Nanobody variants against a Cytophagales acyl carrier protein

A conserved serine, the attachment point for the phosphopantetheine arm of acyl carrier proteins, is the most distinctive residue of the site examined here. The target is an acyl carrier protein from Cytophagales, and the binder is a 123-residue nanobody.

Target sequence: MDTKSRVTDILASFGINASQLSGDAHFTRDLGLDSLDTVDLIMQLEQTFGIRIPDEDYPKLTTFQGVLDYLAQEHHAEVAA

Starting binder: DVQLVESGGGLVQPGGSLRLSCAASGFTFGIDTMGWFRQAPGKEREFIGAINWRSGRTFYAVSVKGRFTISRDNSKNTLYLQMNSLRPEDTAVYYCAAIESDPDNIFVLRFYWGQGTLVTVSS

This is the structural model for those sequences.
């Protein structure tokens, strides 16, 4: 299962279906998540992809595309190891 | 100005309990979440748990779920962390955070941090 599909599955747990996900959809502004939901999402990303996301990177993870871009950088480095 | 001041840290034996406080002031309209993070020596700061300030809804990291409880007192603008069943691996500087999602800046989830309070779990 590719990265986009895995992130989409995580977002389904928040009640967000794939039809709501454009690349620029903002989790809080457009999709109704609050800051707590965003932190919850980040923790599920850590568990799903086996990575550590430092809190300084949390602001990069406010849109669907931001998550995909972040995971492409971190996932490439950490998955290859 | 958002200001967060942690207190209550100290030395505690394994299996013990400790309650941390975070006095908050200067909140902006956009701050909707407060939480606790910790940083052990030589490690990156890690999320512990958070509470939505209006609803009281909470979320906890797996490593502390069932042992730590977050609560708030809105009349005092104070966030609490009750830590039970403490283990040596809980030793860290504990930081209070306020989290703002800025609707006018779609690229930024903004964090405000306290100075930290040291918790040492050792026999």
């Amino acid at each position: 299962m590719d990265t986009k599909s895995r992130v989409t599955d995580i977002l389904a747990s928040f009640g967000i279906n794939a039809s709501q996900l454009s690349g620029d959809a903002h989790f809080t502004r457009d999709l109704g998540l609050d800051s707590l939901d965003t932190v919850d999402l980040i923790m599920q990303l850590e568990q799903t992809f086996g990575i550590r996301i430092p809190d300084e990177d949390y602001p990069k993870l406010t849109t669907f595309q931001g998550v995909l871009d972040y995971l492409a950088q971190e996932h490439h480095a950490e998955v290859a190891a | 100005d958002v200001q967060l001041v942690e207190s209550g840290g100290g030395l505690v034996q394994p299996g013990g309990s400790l309650r941390l406080s975070c006095a908050a002031s200067g909140f902006t309209f956009g701050i909707d979440t407060m939480g606790w993070f910790r940083q052990a020596p030589g490690k990156e700061r890690e999320f512990i748990g958070a509470i939505n300030w209006r609803s009281g809804r909470t979320f906890y990291a797996v490593s502390v779920k069932g042992r730590f409880t977050i609560s708030r007192d809105n009349s005092k603008n104070t966030l609490y962390l009750q830590m039970n069943s403490l283990r040596p691996e809980d030793t860290a500087v504990y930081y209070c955070a306020a989290i703002e999602s800025d609707p006018d800046n779609i690229f930024v989830l903004r964090f405000y941090w306290g100075q930290g309070t040291l918790v040492t779990v050792s026999s």

The serine is target S35, which lies between acidic D34 and hydrophobic L36. Numbering runs sequentially along each chain and follows no antibody scheme. All structures and binding outcomes are computational estimates, and none has been measured. Each mutant is compared with its parent, the best design up to that point.

Mutant 1. Were the binder to take on N52H and I106Y, the predicted result would be a large improvement in binding. The starting binder has no reliable placement, whereas H52 in CDR2 now rests on target L36, and Y106 in CDR3 covers target T28, D34, S35 and T38. Either ring may help seat its loop. This mutant becomes the parent.

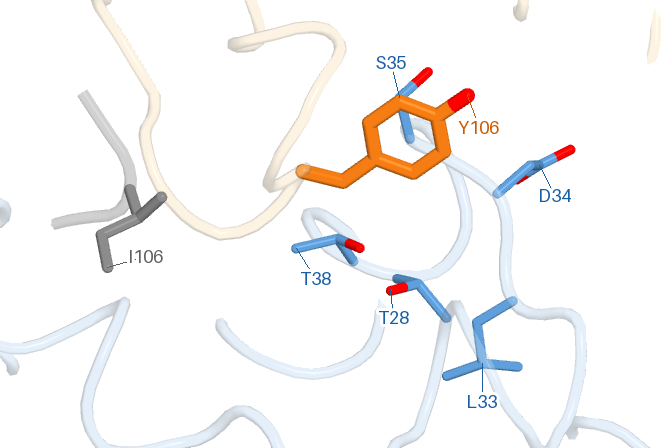
Binder swap I106Y near target T28, D34, S35 and T38, with the old side chain gray, the new one orange and target residues blue. The close-ups each come from a single predicted structure, whose polar contacts are dashed; the text follows the consensus of the predictions, so the two can differ.

Mutant 2. The sequence containing A50Y and N105D is predicted to bind much more loosely. In the parent, A50 in CDR2 grazes target L36, and N105 in CDR3 grazes target P59 and T62. The mutant has no dependable pose, perhaps because tyrosine crowds the interface or aspartate disfavors an acidic target.

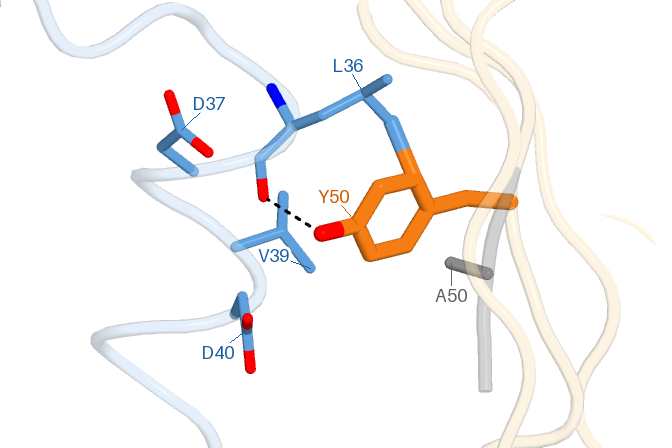
Binder swap A50Y beside target L36, D37, V39 and D40.

Mutant 3. H52N, Y106L, R110N and F111Y make what is probably a much worse binder, as modelled. The swaps alter both rings introduced in mutant 1, along with CDR3 residue F111, which lies against target Y58. Binder R110 has no lasting contact to lose. No clear pose remains.

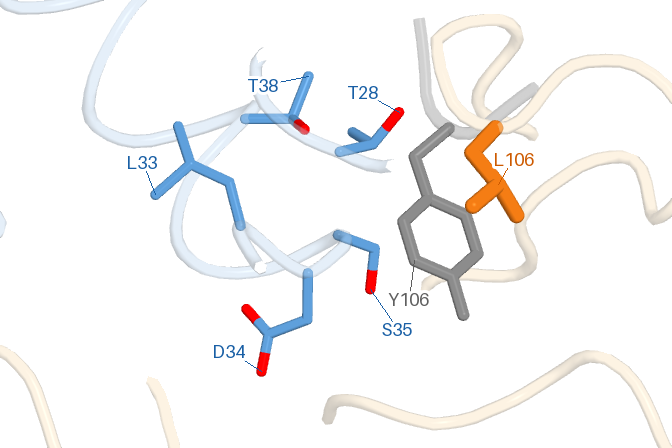
Binder swap Y106L beside target T28, D34, S35 and T38.

Mutant 4. Predicted binding after T33I, S101P, Y106I and F111Y is sharply reduced. Parent T33 in CDR1 and S101 in CDR3 only brush target S35, while Y106 and F111 make fuller contacts. The mutant cannot be placed reliably, which could reflect the altered aromatics or a proline constraint on CDR3.

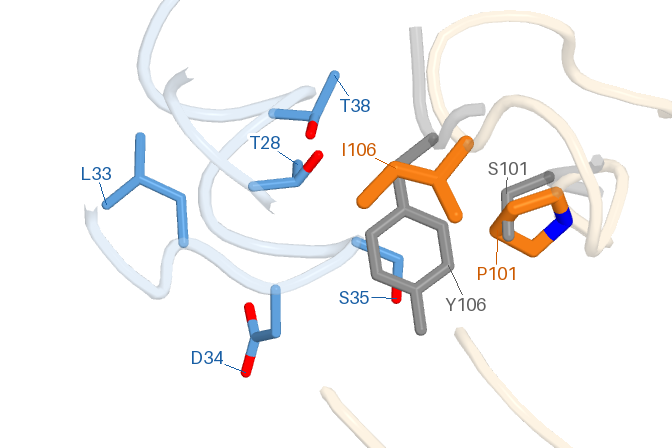
Binder swaps Y106I and S101P near target T28, D34, S35 and T38.

Mutant 5. Were the binder to adopt S101D and F107R, a loss of binding would be expected. Parent F107 in CDR3 nestles among target F27, T28, T38, L41, Y58, L61 and T62, whereas arginine only skims H26 and T62. Binder D101 reaches target T28, but the pose shifts, and binder F37 and I99 leave target M43 and V39, respectively. The largely nonpolar patch around F107 probably suits a charged group poorly.

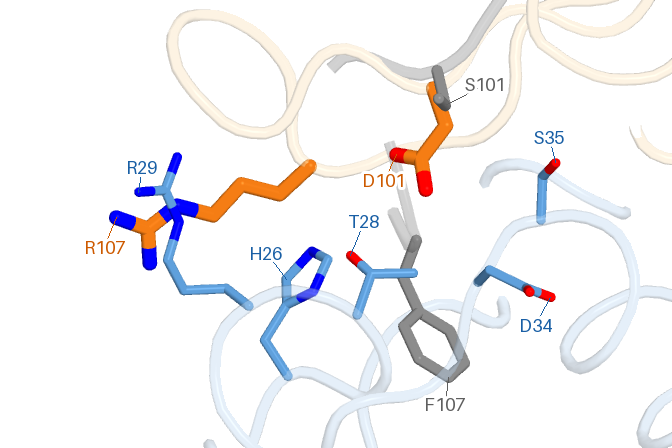
Binder swaps F107R and S101D near target H26, T28, R29 and S35.

Mutant 6. The sequence carrying Y106L and V108Y binds more loosely in the prediction. Binder L106 keeps target T28, D34 and S35 but loses T38. Nearby in CDR3, Y108 leans on target P59, which valine hardly reaches. The added contact brings no net benefit, and the effects of the two swaps cannot be separated.

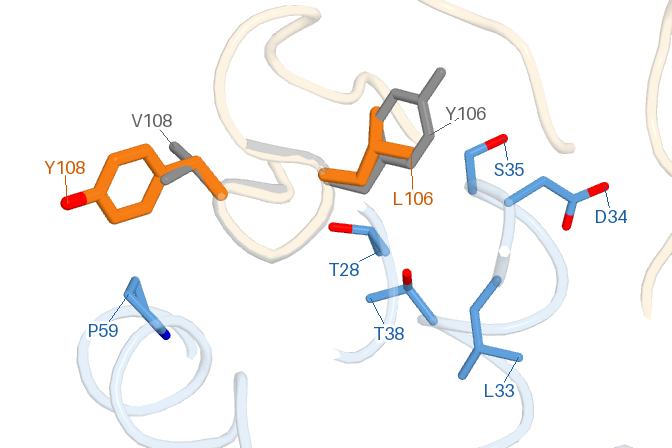
Binder swaps Y106L and V108Y near target T28, S35, T38 and P59.

Mutant 7. R57E, T58L, F59K and Y106K are computed to give a much worse binder. In the parent's CDR2, R57 forms salt bridges with target D34 and D37, T58 grazes target L36, and F59 rests on target D40. The mutant lacks a credible pose. Repulsion between E57 and the aspartates is a plausible cause, though it is not isolated.

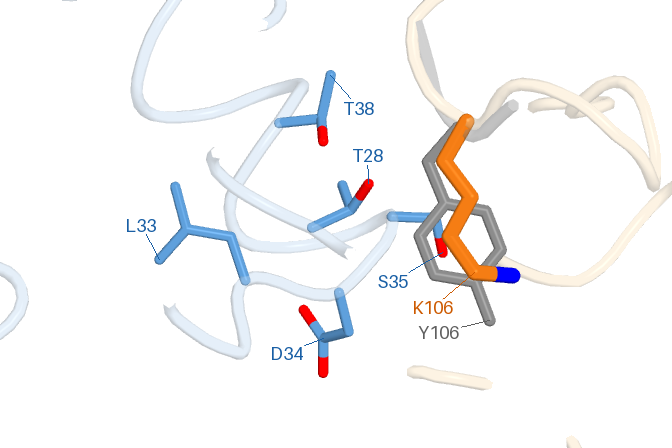
Binder swap Y106K beside target T28, D34, S35 and T38.

Mutant 8. Modelled binding after A50S and R57I falls steeply, and no pose is well supported. Serine adds polarity beside target L36, and isoleucine cannot reproduce the arginine's salt bridges to target D34 and D37. Together with mutant 7, this suggests that binder position 57 benefits from a positive charge.

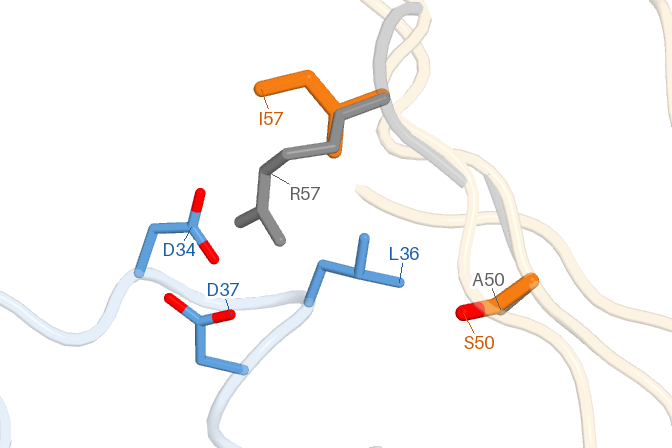
Binder swaps R57I and A50S near target D34, L36 and D37.

Mutant 9. Were the binder to acquire Y106L and F111Y, the predicted loss of binding would be large. Its placement becomes uncertain, whereas mutant 6 keeps a pose with L106. Suspicion therefore falls on the hydroxyl added where binder F111 meets target Y58, although the two mutants also differ at position 108.

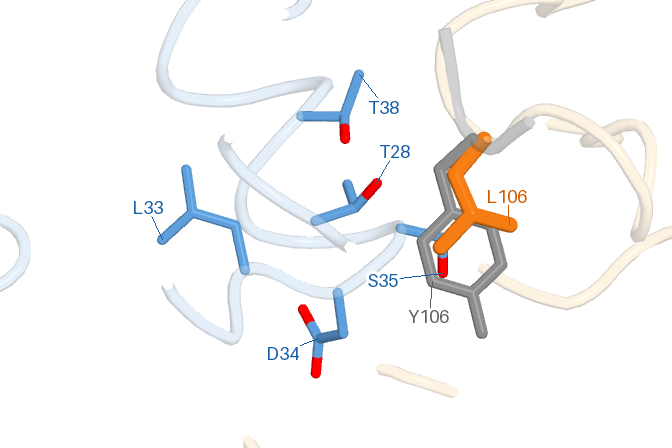
Binder swap Y106L with target T28, L33, D34, S35 and T38.

Mutant 10. The sequence containing S101Y and F111E is expected to bind far more loosely. A bulky ring replaces the small side chain near target S35, and a carboxylate replaces the ring against target Y58. Crowding or lost aromatic packing could explain why no convincing pose emerges.

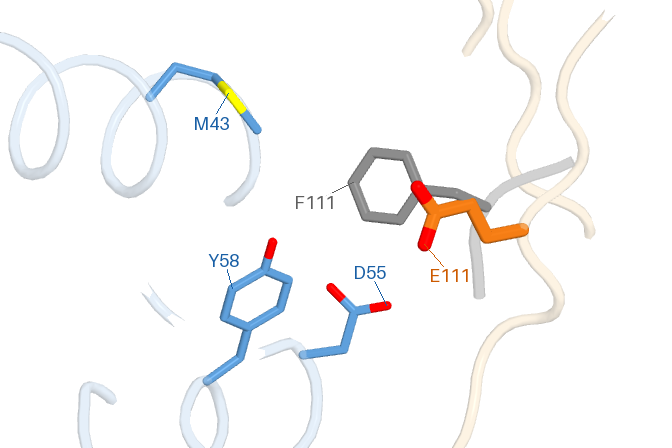
Binder swap F111E near target M43, D55 and Y58.

Mutant 11. T33N with S101Q probably makes a much worse binder, by computation. Both parent residues lightly touch target S35, and T33 also brushes target L36. The mutant has no settled placement, which such marginal contacts do not readily explain.

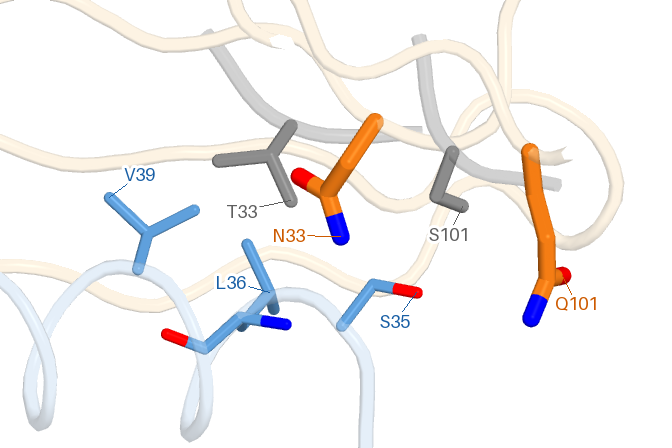
Binder swaps T33N and S101Q near target S35, L36 and V39.

Mutant 12. Predicted binding after I51W, H52W, I99G and Y106N is greatly reduced, with no trustworthy pose. Adjacent tryptophans enter CDR2 near target L36, glycine removes the CDR3 side chain lying on target V39, and asparagine replaces the ring over target S35. Both excess bulk and lost nonpolar surface may contribute.

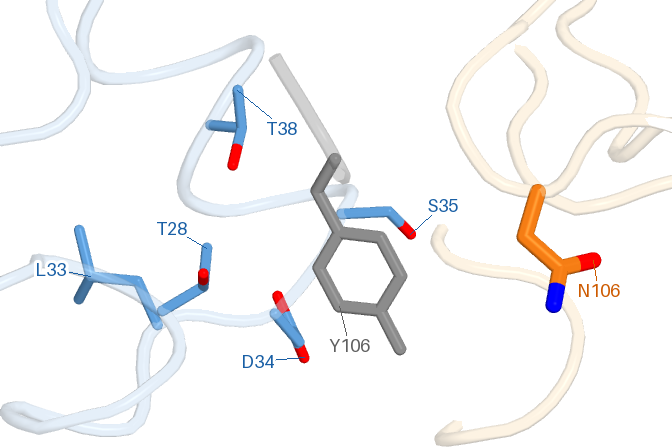
Binder swap Y106N beside target T28, D34, S35 and T38.

Mutant 13. Were the binder to take on T33I and L109M, binding would be predicted to improve. Binder I33 sits against target S35 and L36, which threonine only grazes. In CDR3, M109 keeps leucine's contact with target Y58 and adds T38 and V39, while binder F107 gains target I42. Fuller nonpolar packing is the likely reason, and the pair is carried forward in the new parent.

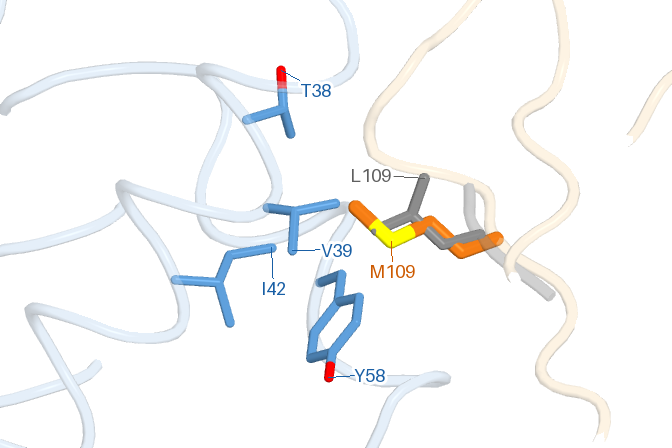
Binder swap L109M among target T38, V39, I42 and Y58.

Mutant 14. The sequence carrying I33V, N105F, Y106A and F111L is modelled as binding much more loosely. Binder V33 retains its contacts, and F105 reaches target H26 and R29. Hydrogen bonds involving backbone form to target T28, S35, T38 and D55. However, the packing of Y106 disappears, F107 leaves target Y58, and M109 leaves target T38 and V39. The new bonds apparently do not compensate.

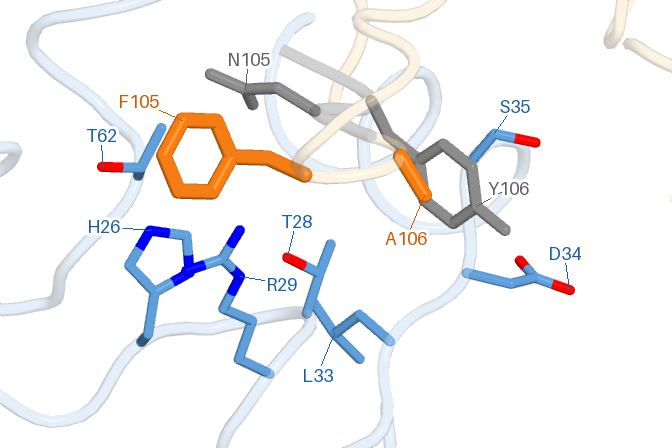
Binder swaps Y106A and N105F near target H26, T28, R29 and S35.

Mutant 15. I33V and H52N yield a predicted worse binder. Binder V33 keeps target S35 and L36 and adds V39, while N52 lies on target L36 as histidine does. The contacts do not account for the decline.

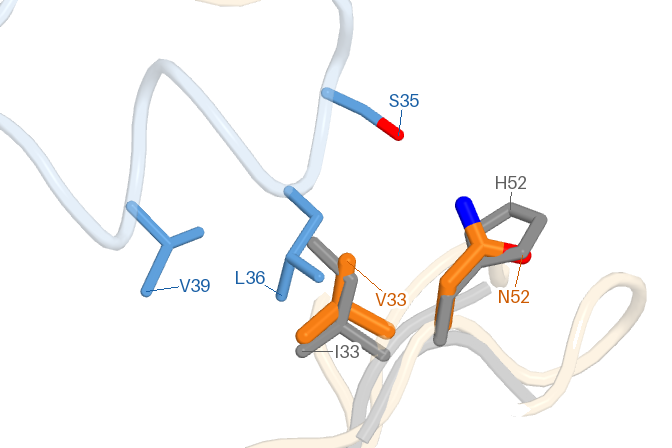
Binder swaps I33V and H52N near target S35, L36 and V39.

Mutant 16. Computed binding after F59L, S101T, F107L and F111L drops sharply, leaving no reliable pose. In the parent, F59 spans target L36, V39 and D40, F107 fills the patch around target F27 and L61, and F111 meets target D55 and Y58. Leucines may cover these surfaces less fully, although the threonine near target S35 could also matter.

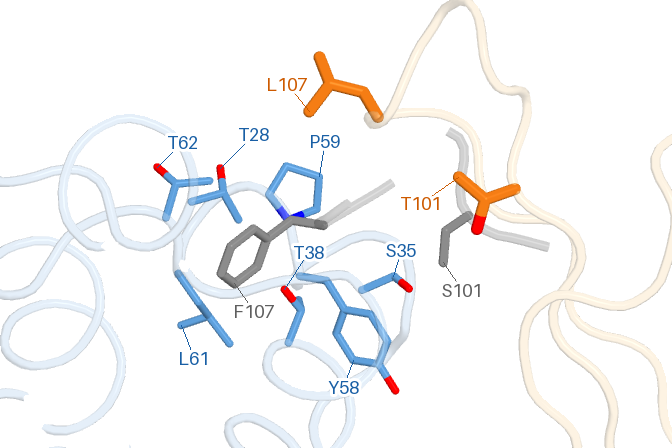
Binder swaps F107L and S101T near target T28, S35, Y58 and L61.

Mutant 17. Were the binder to adopt A50K and F59Y, a large loss of binding would be expected. Lysine brings length and charge beside target L36, and tyrosine adds a hydroxyl to the ring on target D40. Placement becomes uncertain, as in mutant 2, suggesting limited room at binder position 50.

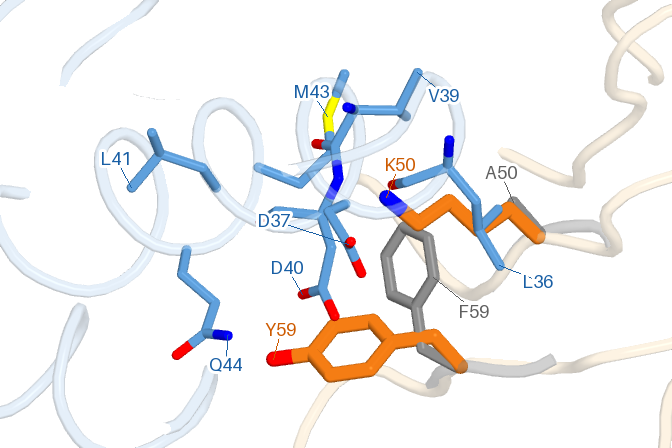
Binder swaps F59Y and A50K near target L36, V39, D40 and M43.

Mutant 18. The sequence containing I33V, Y106L, M109F and F111Y is predicted to bind far more loosely. Binder V33 gains target V39 and F109 gains target I42, but L106 and F109 both lose target T38. Binder Y111 loses target D55, F107 loses target I42, and D32 no longer hydrogen-bonds to target S35. The larger rings may disturb how CDR3 sits.

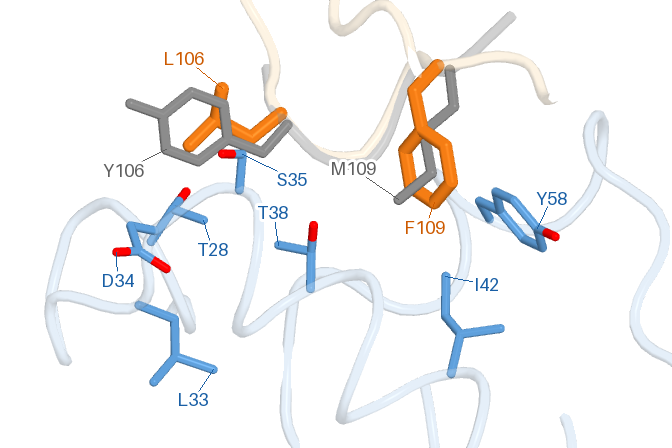
Binder swaps Y106L and M109F near target S35, T38, I42 and Y58.

Mutant 19. I33V, R54S, F59K and Y106L make what is probably a better binder, as modelled. Binder K59 gives up target V39 but stays on L36 and forms a salt bridge with D40. Binder V33 keeps its contacts, L106 loses target T38, and CDR2 position 54 has no persistent contact before or after. The salt bridge is a plausible source of the gain, though no swap is isolated. Mutant 7 also has K59 but lacks R57, which may explain the contrast. All four swaps are kept.

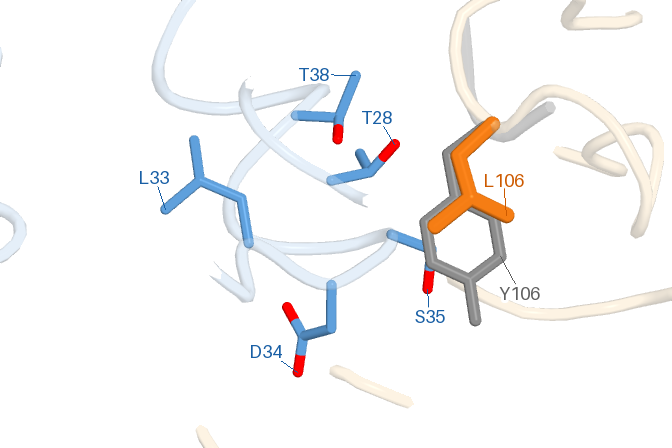
Binder swap Y106L next to target T28, D34, S35 and T38.

Mutant 19 is the best design of the series, with a confidently modelled interface and far better predicted binding than the start. It differs from the start by T33V, N52H, R54S, F59K, I106L and L109M.

Final binder: DVQLVESGGGLVQPGGSLRLSCAASGFTFGIDVMGWFRQAPGKEREFIGAIHWSSGRTKYAVSVKGRFTISRDNSKNTLYLQMNSLRPEDTAVYYCAAIESDPDNLFVMRFYWGQGTLVTVSS

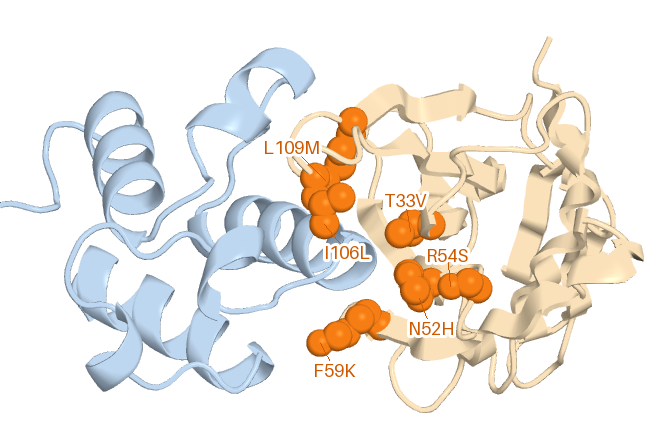
The final complex, with the target pale blue, the binder pale orange and side chains that differ from the start as orange spheres.

For this target, the predictions favor nonpolar packing bordered by positive charges that meet its aspartates. In CDR3, F107 makes the broadest contact, M109 spans target T38, V39 and Y58, F111 also meets Y58, and I99 rests on target V39. Position 106 covers target T28, D34 and S35 with tyrosine or, in a suitable background, leucine. In CDR2, R57 pairs with target D34 and D37, K59 pairs with target D40, and H52 lies on target L36. A branched nonpolar residue at binder position 33 meets target S35 and L36, and framework F37 and F47 cover target M43.

The predictions disfavor removing the charge of R57, replacing F107 or F111, and enlarging A50 or S101. Because every mutant combines swaps, these preferences are inferences. The same swap can appear in both better and worse designs, so each is best judged alongside its neighbors.